Biochemist: The target is an mRNA interferase from unclassified Lachnospiraceae, possibly just one domain of it: MCRRGDIFWAELGRDADGSLQAGGRPVLVISNDKANEYSPIITIIPITSKMNKAKLPTHVLIEACGLTRLSIALAEQITSINKGRLGRKIGSIQQTAYVGLIKRAIGIQLCL

The starting minibinder is: NLLEKIEDEIDSLPDKDPDDAYIKYLELVLRFVEEIEDEDLSDEEKSQKIAELVQFAAEVFEKKLEKKARRKQ

Structural biologist: Every structure and effect here comes from a computed prediction, and none has been confirmed by experiment.

Biochemist: The first round is I23->E. In the binder's second helix, I23 rests against target loop residues K55, L56 and P57. Would the complex be more or less stable?

Structural biologist: Much less stable, by prediction. E23 only grazes P57, although the binder's F61 picks up the target's L101. Isoleucine probably supplies a nonpolar surface for this loop that glutamate cannot replace, even with a lysine nearby. The starting design remains our template, the best design so far and the one we mutate next.

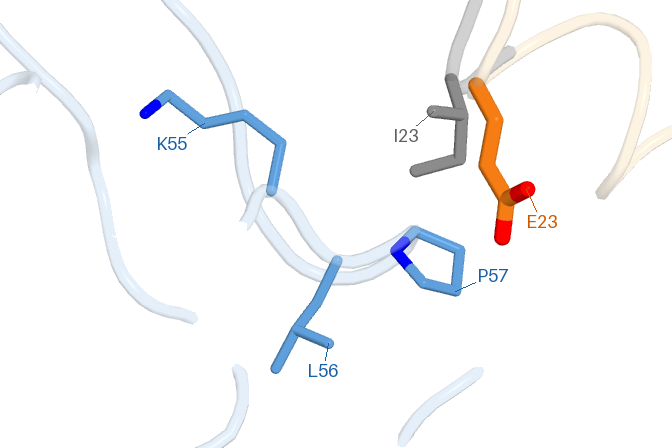
I23->E beside the target's K55, L56 and P57, with the old side chain gray, the new one orange and target residues blue. The close-ups each come from a single predicted structure, whose polar contacts are dashed; only those that persist from model to model count as bonds in the text.

Biochemist: The binder's D19, in the same helix, touches the target's P57 and forms a salt bridge with its R104. Does D19->E make a weaker binder?

Structural biologist: No, predicted binding is about unchanged, and we keep D19. The longer glutamate still meets P57 but loses the salt bridge, which suggests that this ion pair contributes little.

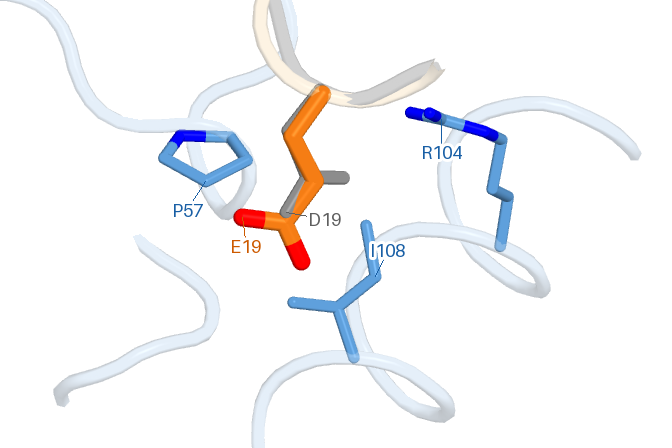
D19->E with the target's P57, R104 and I108.

Biochemist: Further along that helix, the binder's V33 sits against the target's L70. How do you rate V33->L?

Structural biologist: Most likely very harmful to binding, so valine stays. L33 hardly reaches L70, while the binder's E62 gains contact with the target's L101. Both side chains are hydrophobic, so I suspect shape: the longer leucine may not fit where compact valine does.

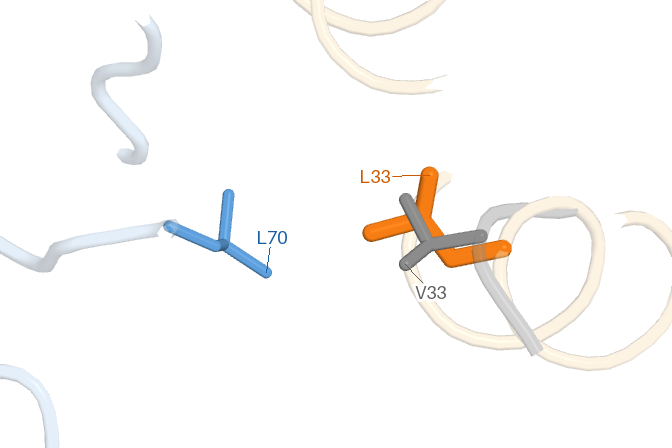
V33->L next to the target's L70.

Biochemist: In the binder's third helix, E62 lies against the target's A97. Does binding get worse or better with E62->L?

Structural biologist: Better, the prediction says, and this becomes the template. L62 keeps A97 and adds G100 on the same target helix. Alanine and glycine leave a shallow, uncharged surface, which leucine probably covers more comfortably than a carboxylate that prefers water.

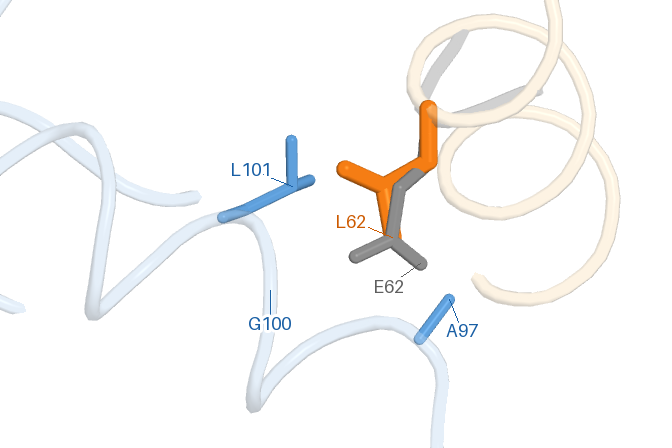
E62->L with the target's A97, G100 and L101.

Biochemist: Y25, in the binder's second helix, contacts the target's L101. With Y25->A, would the complex be more or less stable?

Structural biologist: About equally stable in the model, and the template keeps tyrosine. A25 has no consistent target contact, but the binder's Y22 and A58 now reach L101, perhaps compensating. The binder's Y22, I23 and V54 also lose their packing with the target's R104, K55 and L70, respectively, at no evident net cost.

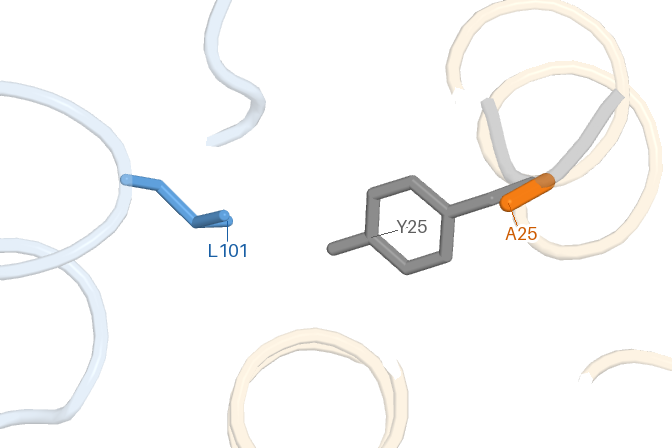
Y25->A near the target's L101.

Biochemist: The binder's L65, in the third helix, just brushes the target's R104. Does L65->W weaken binding?

Structural biologist: No, the expected binding is much the same, so leucine stays. W65 does settle against R104, and aromatic rings often pair well with arginine, but an added contact need not bring an advantage.

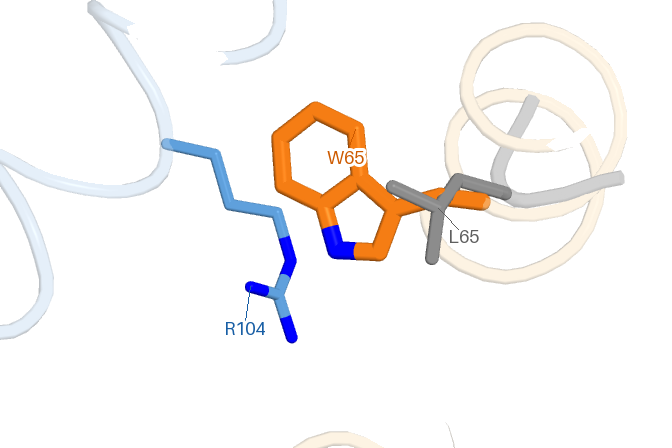
L65->W beside the target's R104.

Biochemist: Back to the binder's L62, which covers the target's A97 and G100. What is your rating of L62->F?

Structural biologist: Harmful, most likely, so we hold on to L62. The ring touches the target's G100 and L101 but gives up A97. Since leucine is predicted to beat both glutamate and phenylalanine, the site seems to want a nonpolar side chain of the right size and shape.

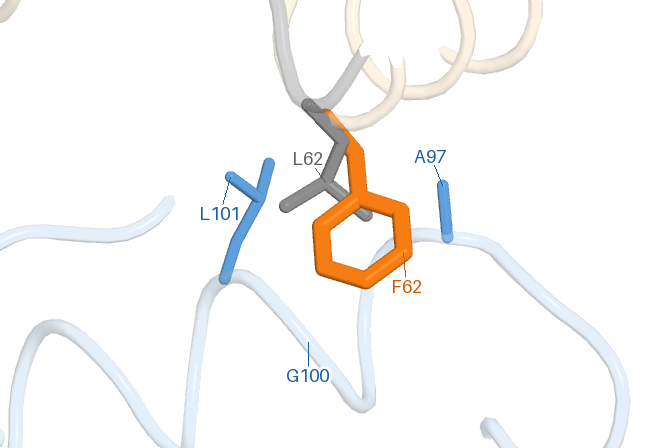
L62->F with the target's A97, G100 and L101.

Biochemist: V54, in the binder's third helix, touches the target's L61, E63, L70 and Y98. Is binding worse or better with V54->F?

Structural biologist: Most likely neither, and valine stays. F54 keeps those partners and adds the target's I62. Hydrogen bonds appear from the binder's S47 to the target's E63, and from the binder's Q55 to the target's Y98 and A97 backbone. However, the binder's V33, A58 and E59 lose the target's L70, Y98 and A97, respectively. The gains and losses may cancel.

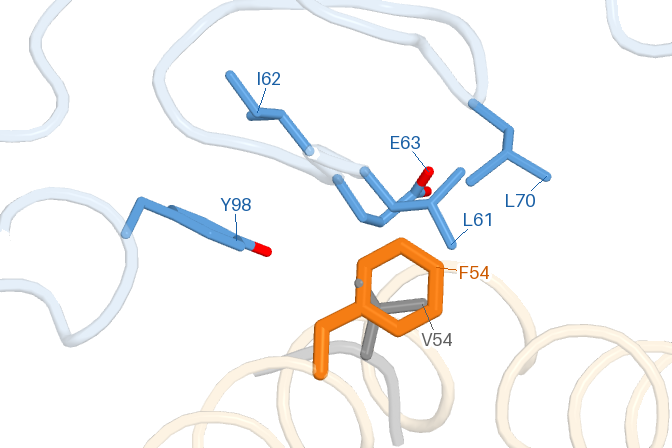
V54->F among the target's L61, I62, E63, L70 and Y98.

Biochemist: In the second helix, the binder's V29 leans on L61 in a target strand. Would V29->Y leave the complex more or less stable?

Structural biologist: Far less stable, as predicted, so V29 is retained. The model cannot place this variant on the target with confidence, leaving no new contacts to interpret. Tyrosine may simply be too bulky for the space beside L61.

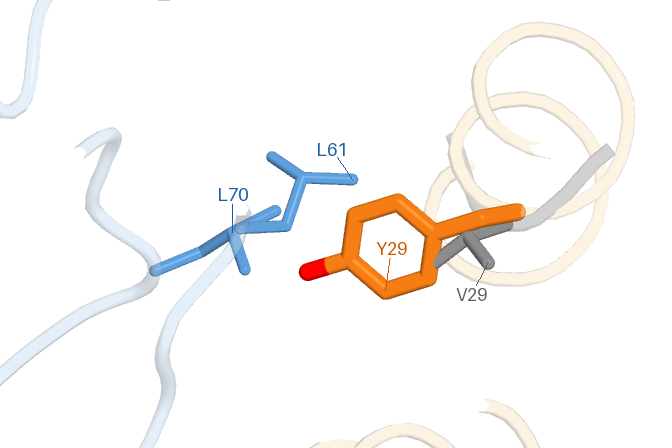
V29->Y laid onto the template's pose, with the target's L61 and L70.

Biochemist: I50, in the binder's third helix, lies against the target's E63. Does I50->K give a weaker binder?

Structural biologist: No, a stronger one by prediction, and the template now carries K50 along with L62. Lysine still lies against E63, and the binder's A58 gains the target's L101. A positive charge plausibly suits this acidic neighbor better than isoleucine does, though no salt bridge is modelled.

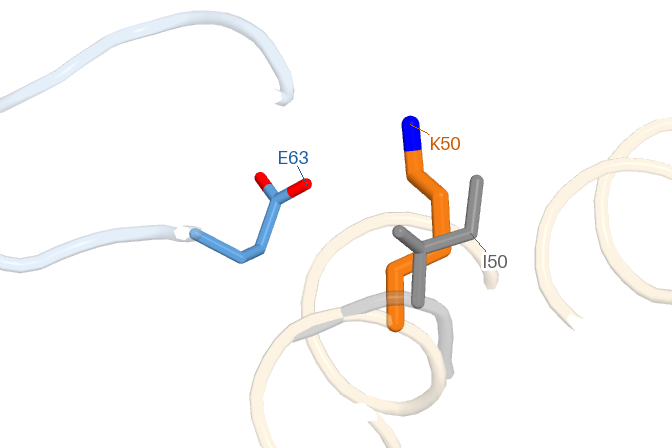
I50->K beside the target's E63.

Biochemist: N1, in a loop at the binder's very start, has no lasting contact with the target. How would you rate N1->S?

Structural biologist: Neutral, most likely, and we keep N1. Serine stays clear of the target too, so exchanging these small polar residues presumably leaves the interface alone.

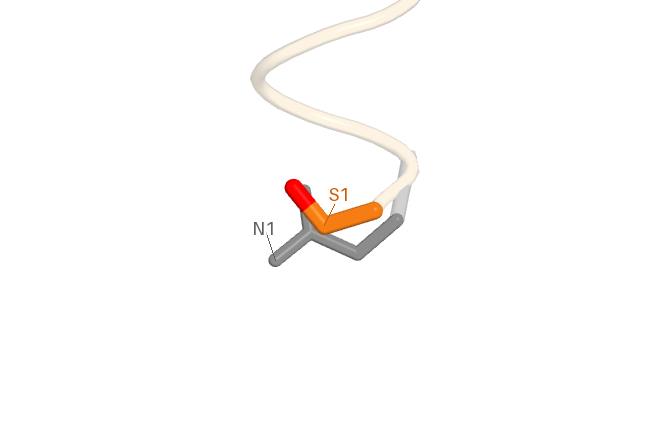
N1->S, with no target residue close enough to be drawn.

Biochemist: The binder's E59, in the third helix, touches the target's A97. Does E59->Q make binding worse or better?

Structural biologist: Neither, according to the prediction, so E59 remains. Glutamine is similar in size and makes the same contact, suggesting that the charge matters little here.

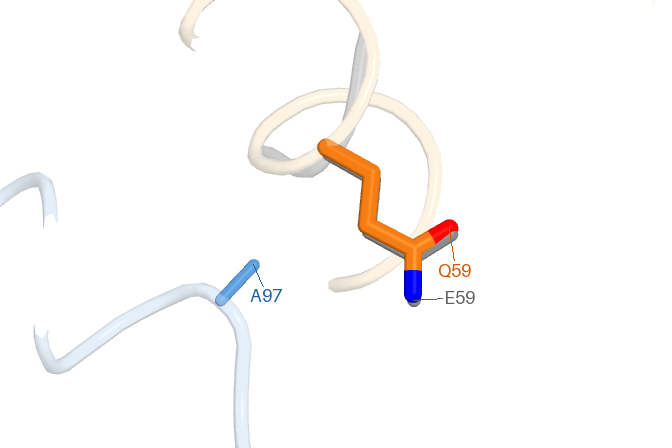
E59->Q next to the target's A97.

Biochemist: L26, in the binder's second helix, nestles against the target's L61. Is the complex more or less stable with L26->E?

Structural biologist: It is predicted to be less stable, and leucine stays. E26 still meets L61, and the binder's E27 reaches the target's K55, but the binder's I23 loses the target's L56 and P57. A charge against leucine is probably a poor trade for hydrophobic packing, and it seems to unsettle the neighboring loop contacts.

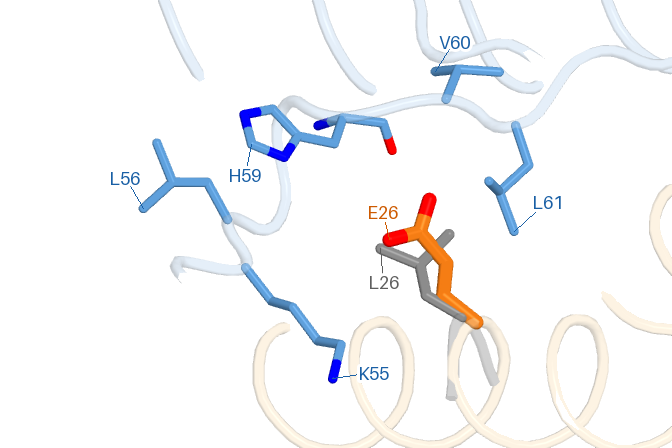
L26->E with the target's K55, L56, H59, V60 and L61.

Biochemist: Take that same L26, against the target's L61. Does L26->D weaken binding?

Structural biologist: Yes, the model has it weaker, so the template is unchanged. D26 keeps touching L61, but the binder's Y22 gives up its packing and backbone hydrogen bond with the target's H59. Instead it meets the target's I108 and hydrogen bonds to the L101 backbone. The binder's F61 gains L101 while its Y25 loses it. Both acids fare worse, which points to a need for nonpolar character at position 26.

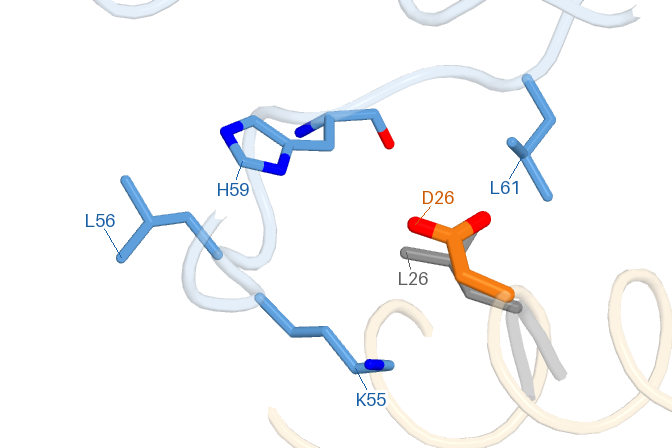
L26->D with the target's K55, L56, H59 and L61.

Biochemist: In the third helix, the binder's A58 sits against the target's Y98 and L101. How do you rate A58->L?

Structural biologist: Very harmful to predicted binding, so alanine stays. L58 keeps L101 but loses Y98, and the binder's Y25, K50 and V54 lose the target's L101, E63 and Y98, respectively. The binder's L30 gains the target's M51 and K55. I infer that the extra bulk shifts the binder out of a close fit.

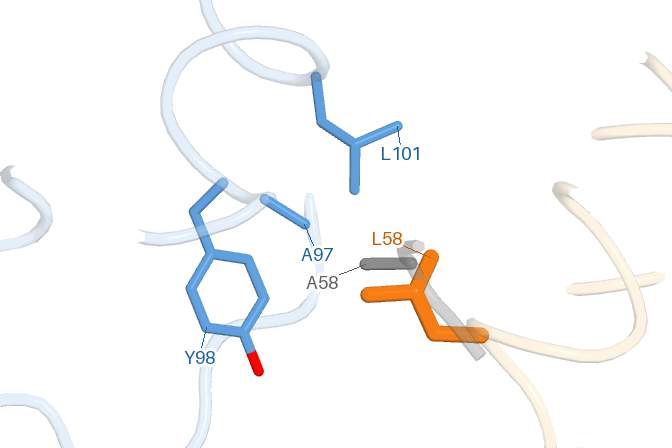
A58->L with the target's A97, Y98 and L101.

Biochemist: And with A58->P, at that same spot against the target's Y98 and L101, is binding worse or better?

Structural biologist: Much worse, most likely, and A58 is kept. Proline retains both partners. Backbone hydrogen bonds form between the binder's P18 and the target's R104, and between the binder's V54 and the target's Y98, while the binder's L65 also meets R104. The binder's Q55 loses its backbone hydrogen bond with Y98, and its I23 and Y25 lose the target's K55 and L101. The contacts alone don't explain so large a drop, but proline lacks the amide hydrogen a helix needs and may distort this one. Alanine is both small and helix-friendly, and each replacement sacrifices one of those traits.

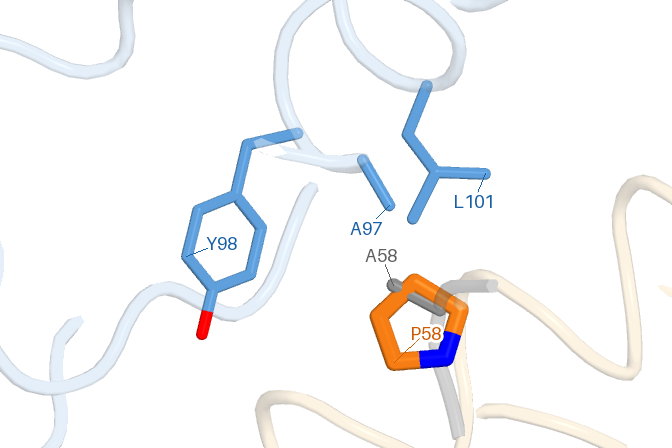
A58->P with the target's A97, Y98 and L101.

Biochemist: Which design comes out best overall?

Structural biologist: The one carrying E62->L and I50->K, which has a confidently modelled interface and is predicted to bind far better than the start: NLLEKIEDEIDSLPDKDPDDAYIKYLELVLRFVEEIEDEDLSDEEKSQKKAELVQFAAEVFLKKLEKKARRKQ

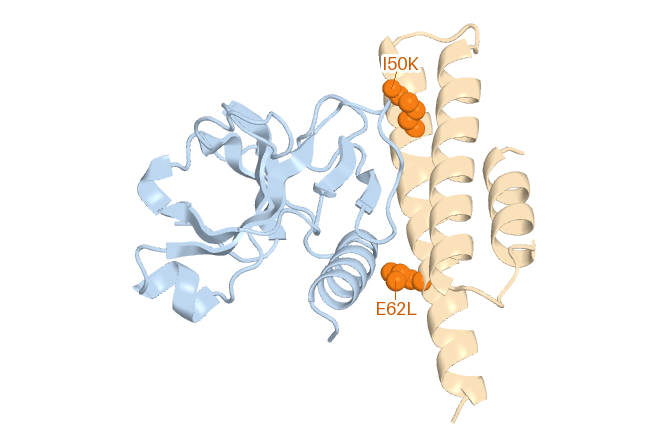
The whole final complex, with the target pale blue, the binder pale orange and the side chains that differ from the start as orange spheres.

Biochemist: So what does this target want from a binder?

Structural biologist: The predictions favor two helices presenting closely fitted, mostly nonpolar side chains. On the second helix, that means hydrophobic I23 against the target's K55 to P57 loop, hydrophobic L26 and compact V29 against its L61, and compact V33 against its L70. The binder's Y22 also hydrogen bonds to the target's H59 backbone, though it was never varied.

On the third helix, they favor small A58 against the target's Y98 and L101, a medium-sized aliphatic L62 over its A97, G100 and L101, and positively charged K50 beside its E63. Binder positions 1, 19, 25, 54, 59 and 65 tolerate the mutations tried, without a clear gain. The predictions argue against acids at binder positions 23 and 26, a return to glutamate at 62, larger side chains at 29, 33, 58 and 62, and proline at 58.